# Side-chain swaps in a minibinder against a Flavobacteriaceae DNA methyltransferase

This site on a SAM-dependent DNA methyltransferase from Flavobacteriaceae poses a mixed chemical problem. Aromatic and aliphatic side chains on its helices offer surface to bury, but they lie among charged and polar groups that need either water or a partner. A 71-residue minibinder must accommodate both. All structures and binding outcomes here are predictions, with no affinity measurements behind them.

Target sequence: MTDLVKAFSKHLEAVGRKQGLAKVFNDVLTMGICSFHRVNIQSRLTEKDEANEALYFEIIKPYNKEELTELAKALGVLQLNVLKNPYSDILGDYFTLHITRGQNGQFFTPDPVCEFMAAITHGDKNKKGARVFDPACGSGRMLLAAAKNSPDNLFFGADNDQTCAHMATLNFFLNGLRGRWLG

Starting binder: MEEEVERLLDEDGDDDDDEYANDRLMRILFHSLYEVVKEIVEEDGDDVDDEEILKRARALFREFMRRLLRQ

Folding the sequences together gives this model.
């Protein structure tokens, strides 16, 4: 068993059978995002964010000790994935396979993708690299691919779906993408 | 995966820039990685004590944070 998407799924399913899989997935996304409250948009350490710390501990309240251990392992798999497969989109893969699968097949196979917009080049700025913007970023998969090729660019995403915006945000933090989230 | 983990451990020079080590949520995030490393070691049937597992997880977490916290 070397498939990290499958390992992530195992840990979420251990909790989701009781709590509801979509809810658990969203809670794990929020927990992950809050965990990086000390990391700013330039991928450097910053001041503690007390609101995000408080939100983390609010989110975990409904879960018992065994459930929290499984959610922690899910977050551990995400960390291991970054080390083994940087810029891969385990969150988007999981979401497509397990959250939208049955009743939301249309989300599984989107129409021709034009979600990736041309980079907006800043002629006078403090940082090198282009600005890359995706106004319907989903899990941020296209932005991750762009960052893999040009990691010094600035990346910006937006998505009207809250779960997608959270997936993209967590993917930004996990992989150290620099930019500003617009969603 | 075990080969990748051992390669990372072999490459661990101490990263003295551990400013995040006192953050409560970062410690919890580290523990998350520790639990996964422990699970993998146990599934592989390796007879590795908890101190070695902790050392491996610490090395991996430092590498994870080093990659994340670029200049």
């Amino acid at each position: 068993m070397t498939d990290l998407v499958k390992a992530f799924s195992k840990h979420l399913e251990a909790v989701g059978r009781k709590q509801g899989l979509a809810k658990v997935f969203n809670d794990v996304l929020t927990m992950g995002i809050c965990s990086f409250h000390r990391v700013n948009i330039q991928s450097r350490l910053t001041e503690k964010d007390e609101a995000n710390e408080a939100l983390y501990f609010e989110i975990i309240k409904p879960y018992n000790k065994e459930e929290l251990t499984e959610l922690a392992k899910a977050l551990g798999v995400l960390q291991l994935n970054v080390l083994k497969n940087p810029y891969s989109d385990i969150l988007g893969d999981y979401f497509t396979l397990h959250i939208t699968r049955g009743q939301n097949g249309q989300f599984f196979t989107p129409d021709p993708v034009c979600e990736f917009m041309a980079a907006i080049t800043h002629g006078d700025k403090n940082k090198k690299g282009a600005r890359v913007f995706d106004p319907a970023c989903g899990s941020g998969r296209m932005l991750l691919a762009a960052a893999k090729n040009s990691p010094d660019n600035l990346f910006f995403g937006a998505d009207n779906d809250q779960t997608c915006a959270h997936m993209a945000t967590l993917n930004f933090f996990l992989n150290g993408l620099r930019g500003r989230w617009l969603g | 995966m075990e080969e990748e983990v051992e390669r990372l451990l072999d490459e661990d020079g101490d990263d003295d820039d551990d400013e995040y080590a006192n953050d409560r949520l970062m410690r919890i995030l580290f523990h998350s990685l520790y639990e996964v490393v422990k699970e993998i070691v146990e599934e592989d049937g390796d007879d590795v004590d908890d101190e070695e597992i902790l050392k491996r997880a610490r090395a991996l977490f430092r590498e994870f944070m080093r990659r994340l916290l670029r200049q």

The binder meets the target through its second and third helices and adjoining loops. Each variant is made from, and compared with, the best design so far, called the incumbent.

## 1. Positions 19 and 60

The first variant combines E to L at position 19 with L to I at position 60. The binder's loop residue E19 rests against target L45, and its L60, in helix 3, against target L83.

The pair is predicted to be strongly deleterious. I60 still meets target L83, but L19 finds no steady partner, and contacts elsewhere with target F57, L75 and P86 disappear. A changed loop conformation or the awkward fit of a β-branched residue in a helix could be responsible. The starting design remains the incumbent.

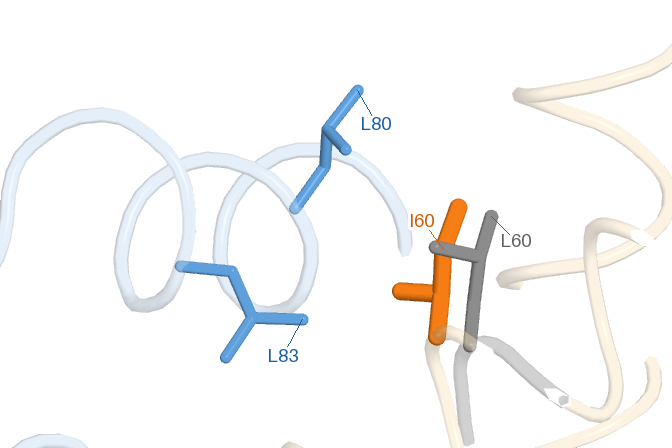
L to I at position 60 beside target L80 and L83, with the old side chain in gray, the new one in orange and target residues in blue. The close-ups each come from a single predicted structure, whose polar contacts are dashed; the discussion ignores those that don't recur across predictions.

## 2. Positions 4 and 29

The swaps are E to K at position 4 and L to F at position 29. Binder E4, in helix 1, has no steady target contact. Binder L29, in helix 2, lies against target S35, F36 and Q79, and its backbone hydrogen-bonds to Q79.

This variant is predicted to bind worse and is dropped. K4 stays off the target and F29 keeps the leucine's partners, while helix 3 loses touch with target P86 and V39. The larger ring may disturb how the binder sits, although the charge reversal could also contribute.

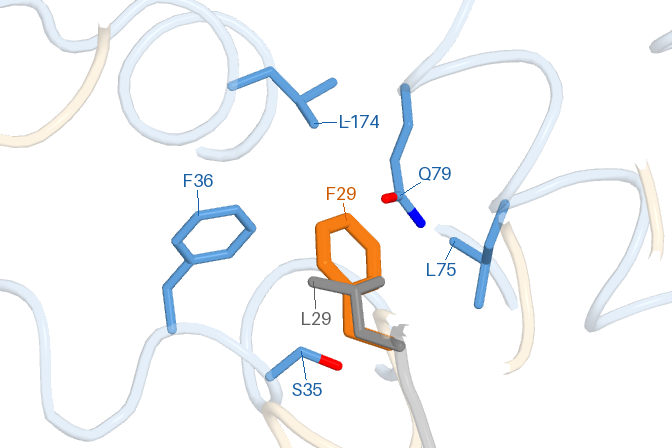
L to F at position 29, with target S35, F36, L75, Q79 and L174.

## 3. Position 4

Binder E4, which makes no lasting contact with the target, undergoes a single swap, E to Y at position 4.

The change is predicted to be neutral, and the incumbent stays. Y4 reaches target L68, and binder R24 gains a salt bridge with target E53, without evident benefit. This tolerance casts some suspicion on F29 in variant 2, though lysine at position 4 is not tested alone.

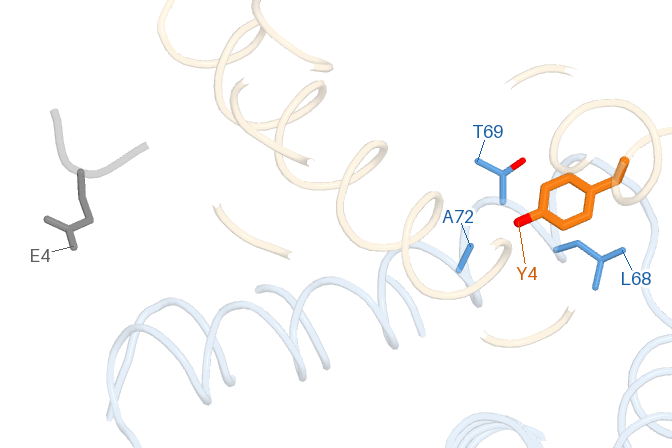
E to Y at position 4 near target L68, T69 and A72, with the old binder superposed on the new pose.

## 4. Positions 63 and 68

Helix 3 receives E to R at position 63 and L to V at position 68. Binder E63 touches target L83, and binder L68 touches target F36.

Together the swaps are predicted to be beneficial, and both enter the new incumbent. R63 still meets target L83, V68 contacts target V39 as well as F36, and binder R70 settles against target G176. The shorter valine may let the helix end sit closer, while arginine reduces the binder's large negative charge. Neither swap can be credited separately.

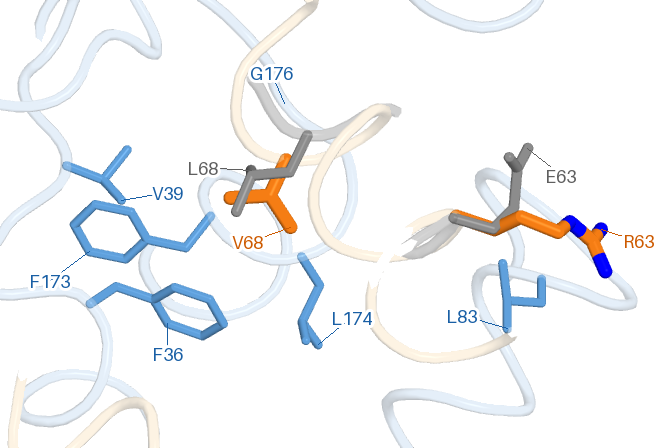
L to V at position 68 and E to R at position 63, with target F36, V39, L83, F173, L174 and G176.

## 5. Position 32

The swap is S to G at position 32, in helix 2. The serine lies against target A72 and L75 and hydrogen-bonds to the backbone of A72.

The glycine variant is predicted to bind better and becomes the incumbent. G32 only grazes target A72, K73 and G76, but binder L29 now reaches target L75. Removing the side chain probably lets the helices approach more closely, outweighing the lost hydrogen bond and glycine's poor helix propensity.

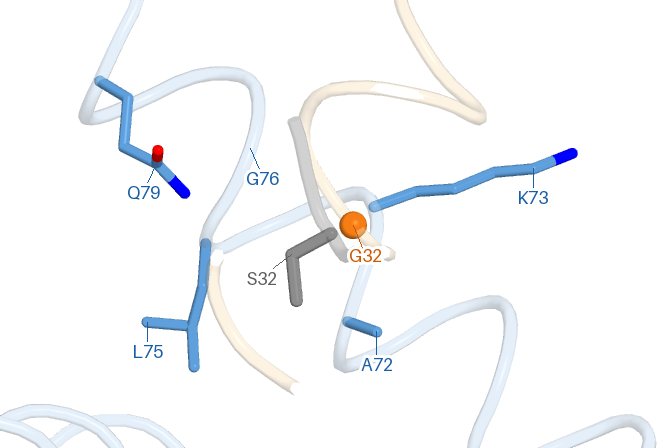
S to G at position 32, facing target A72, K73, L75, G76 and Q79.

## 6. Position 44

Binder D44, in helix 2, has no steady target partner. The swap, D to E at position 44, adds a methylene and preserves the charge.

Predicted binding is essentially unchanged, so aspartate is retained. E44 also stays clear of the target, which likely explains the indifference.

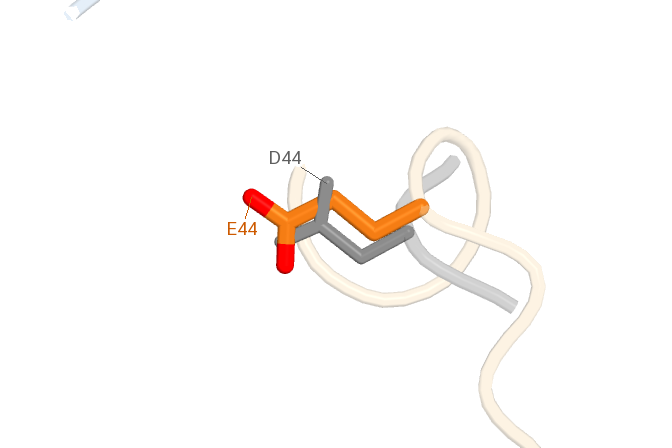
D to E at position 44, with no target residue near enough to be drawn.

## 7. Positions 25 and 60

This variant pairs L to R at position 25 with L to Y at position 60. Binder L25, in helix 2, nestles among target C34, S35, H37, E53, Y56 and F57. Binder L60 rests on target L83.

It is predicted to bind far worse and is discarded. R25 leaves the leucine's pocket for target R38 and a salt bridge with target D49, while Y60 stays on L83. Binder E19 loses its hold on target R38 and L45, and binder D23 its hydrogen bond to target H37. Vacating the pocket plausibly unsettles this loop, but the tyrosine may share the blame.

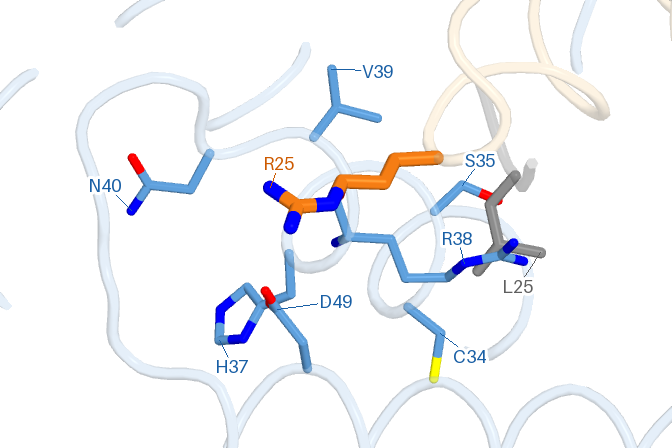
L to R at position 25, with target C34, S35, H37, R38, V39, N40 and D49.

## 8. Positions 64 and 70

The swaps are F to W at position 64 and R to H at position 70. Binder F64, in helix 3, fits among target F36, Q79, V82, L83 and L174. Binder R70, in the tail, touches target S43 and G176, hydrogen-bonds to the P151 backbone and forms a salt bridge with D152, close to the like-charged R178.

A strongly deleterious effect is predicted, and neither swap is kept. W64 retains most of its neighbors and hydrogen-bonds to the backbone of target L174, but H70 disengages. The pose shifts, and binder L29 loses its backbone bond to target Q79. An oversized indole, the lost tail contacts, or both could account for this.

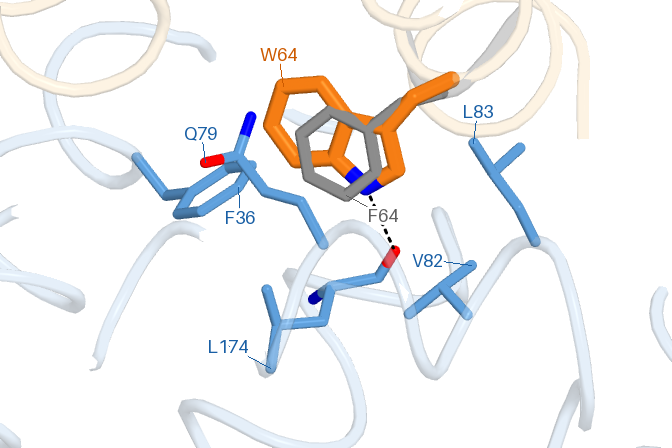
F to W at position 64, among target F36, Q79, V82, L83 and L174.

## 9. Position 35

Binder E35, in helix 2, lies against target K73. The swap E to R at position 35 reverses its charge.

The reversal is predicted to be neutral and is not adopted. R35 touches target T69 and K73, while binder E39 loses its salt bridge with target K10. Charges at this edge may be solvated well enough to matter little.

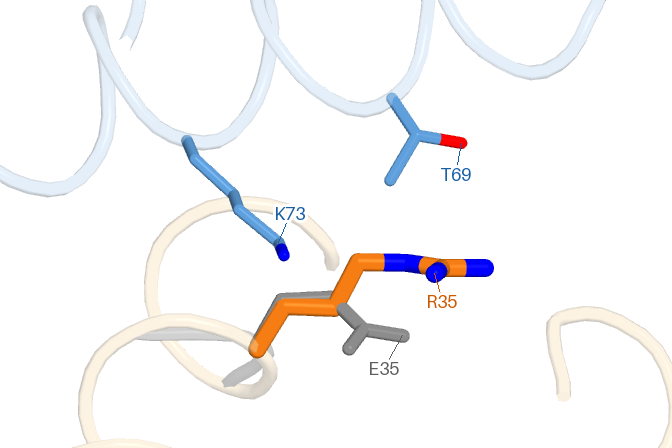
E to R at position 35, beside target T69 and K73.

## 10. Position 25

Here L to R at position 25 is made alone, replacing the leucine held among target C34, S35, H37, E53, Y56 and F57.

Binding is predicted to be worse, so leucine stays. R25 forms a salt bridge with target E53 and still touches S35 and H37, but gives up C34, Y56 and F57. The binder's loop again loses contacts with target L45 and H37. An ion pair apparently cannot replace nonpolar packing here. The larger penalty in variant 7 suggests that Y60 adds a cost in that combination.

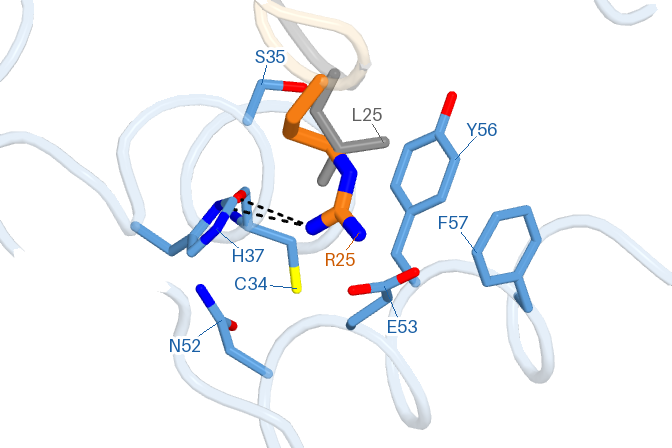
L to R at position 25, with target C34, S35, H37, N52, E53, Y56 and F57.

## 11. Positions 35 and 37

Helix 2 receives E to Y at position 35 and V to T at position 37. Binder E35 touches target K73, whereas binder V37 has no steady partner on the target.

The pair is predicted to be neutral, leaving the incumbent in place. Y35 lies against target K73, and T37 stays off the interface. Acidic, basic and aromatic side chains all maintain the K73 contact, suggesting that it needs no particular chemistry.

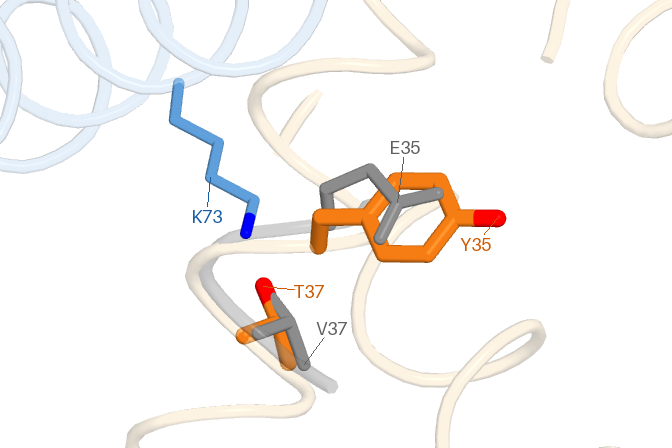
E to Y at position 35 and V to T at position 37, with target K73.

## 12. Position 40

The swap I to K at position 40 places a charge in helix 2, where the isoleucine only brushes target L80.

No clear change in binding is predicted, and isoleucine is retained. K40 makes the same marginal contact, and its flexible chain can probably keep the amine in water.

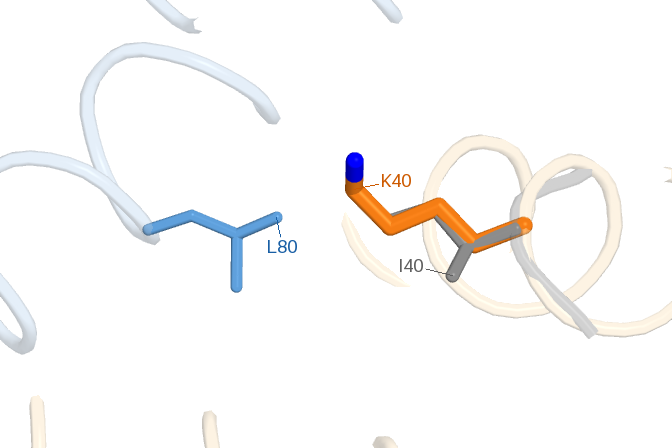
I to K at position 40, near target L80.

## 13. Position 70

The swap is R to Y at position 70. The arginine engages target S43, G176, the P151 backbone and D152, with target R178 nearby.

Tyrosine is predicted to be neutral and is not carried forward. Y70 merely skims target S43, so the arginine's polar contacts appear dispensable, perhaps because repulsion from R178 offsets them. This makes W64 the likelier cause of the loss in variant 8, although histidine at position 70 is not tested alone.

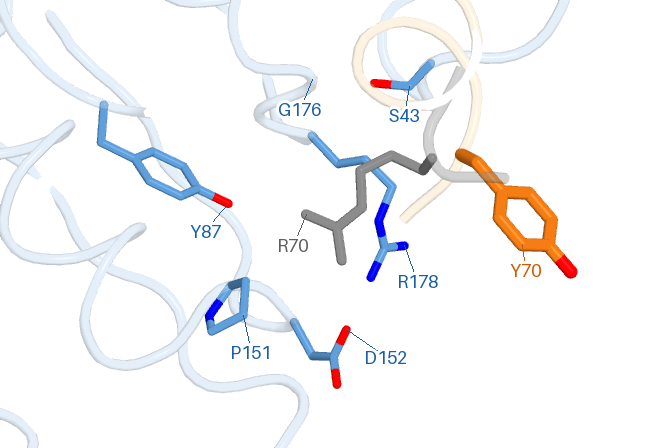
R to Y at position 70, with target S43, Y87, P151, D152, G176 and R178.

## 14. Position 29

In the incumbent, binder L29 contacts target S35, F36, L75 and Q79, with a backbone hydrogen bond to Q79. The swap is L to P at position 29.

Proline is predicted to be deleterious and is rejected. P29 keeps the backbone bond and the F36 contact but loses the remaining packing. Binder D23 trades target H37 for a salt bridge with target R38. Proline probably underfills the site and, lacking an amide hydrogen, strains helix 2.

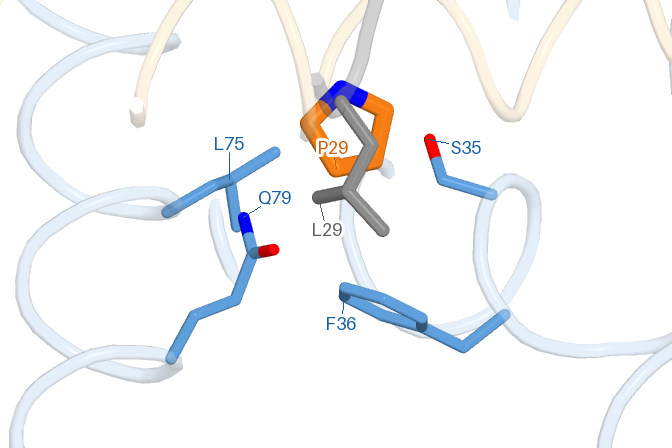
L to P at position 29, with target S35, F36, L75 and Q79.

## 15. Positions 23 and 50

Two acids become amides, through D to N at position 23 and D to N at position 50. Binder D23, in the loop, hydrogen-bonds to target H37 and touches R38, near the like-charged E53. Binder D50, in helix 3, has no steady target contact.

The variant is predicted to bind worse, and the incumbent stands. N23 loses H37 and scarcely reaches R38, while N50 remains off the target. Binder E19 also releases target R38 and L45. The carboxylate at position 23 probably anchors the loop despite its acidic neighbor, though an effect of N50 cannot be excluded.

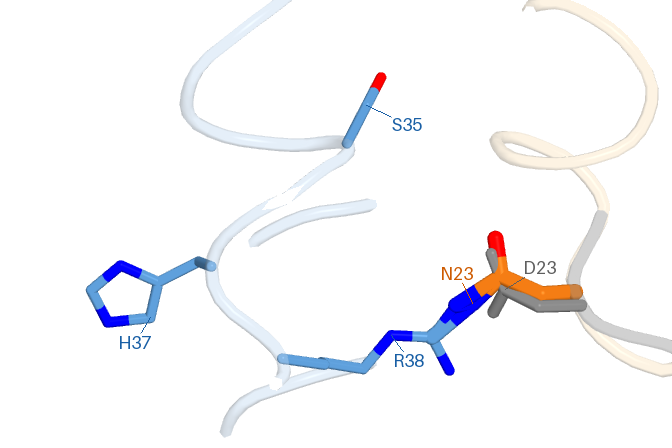
D to N at position 23, beside target S35, H37 and R38.

## 16. Position 32, leucine

Binder G32 makes only glancing contact with target A72, K73 and G76. The swap is G to L at position 32.

This variant is predicted to bind far worse, so glycine stays. No reliable bound arrangement emerges, and new contacts cannot be assigned. Leucine most likely collides with the target helix, where G76 has no side chain and permits a close approach.

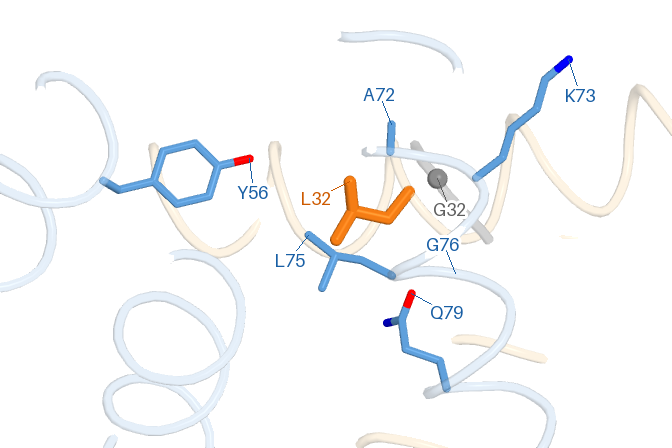
G to L at position 32, with target Y56, A72, K73, L75, G76 and Q79.

## 17. Position 32, alanine

The swap G to A at position 32 adds a methyl group where glycine lightly touches target A72, K73 and G76.

Alanine is predicted to be deleterious, though less so than leucine, and is not kept. A32 rests on target A72, but binder L29 loses target L75 and binder V68 loses target L174. Serine likewise lacks the L29 contact with L75, suggesting that even a small side chain props the helices apart.

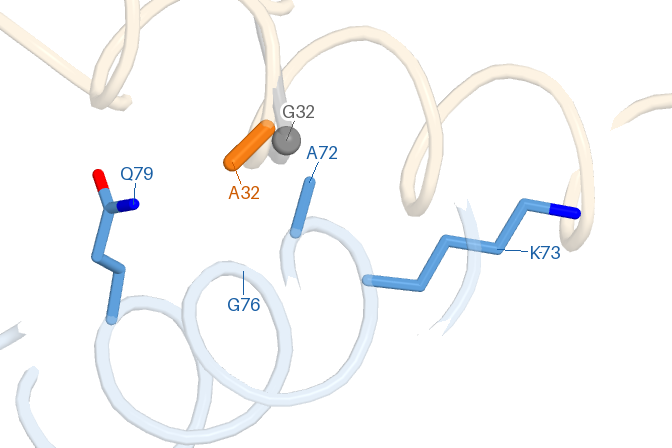
G to A at position 32, facing target A72, K73, G76 and Q79.

## The resulting design and what the target favors

The overall best design is variant 5, which carries S to G at position 32, E to R at position 63 and L to V at position 68. It is predicted to bind better than the starting design, with a confidently modelled interface.

Final binder: MEEEVERLLDEDGDDDDDEYANDRLMRILFHGLYEVVKEIVEEDGDDVDDEEILKRARALFRRFMRRVLRQ

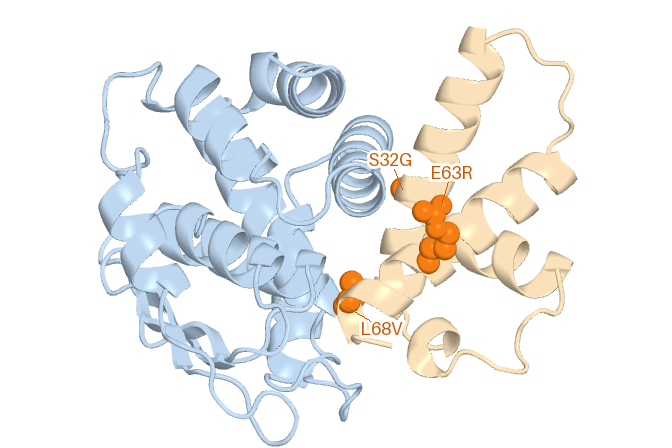
The whole final complex, with the target in pale blue, the binder in pale orange and side chains that differ from the start as orange spheres.

The predictions favor a close-fitting, largely nonpolar interface. Binder position 32 is best left as glycine, opposite target A72 and G76. Leucine suits position 25, against target Y56 and F57, and position 29, against target F36, L75 and Q79. On evidence from paired swaps only, the predictions also favor phenylalanine at position 64, leucine at position 60, valine at position 68 together with arginine at position 63, and acidic loop residues at positions 19 and 23, near target R38 and H37.

Binder positions 4, 35, 37, 40, 44 and 70 each tolerate at least one swap without predicted gain. The changes to avoid are a side chain at position 32, arginine at position 25, proline at position 29 and, less certainly, larger aromatic groups at positions 29, 60 and 64. In these models, a new salt bridge or hydrogen bond does not make up for disturbed packing.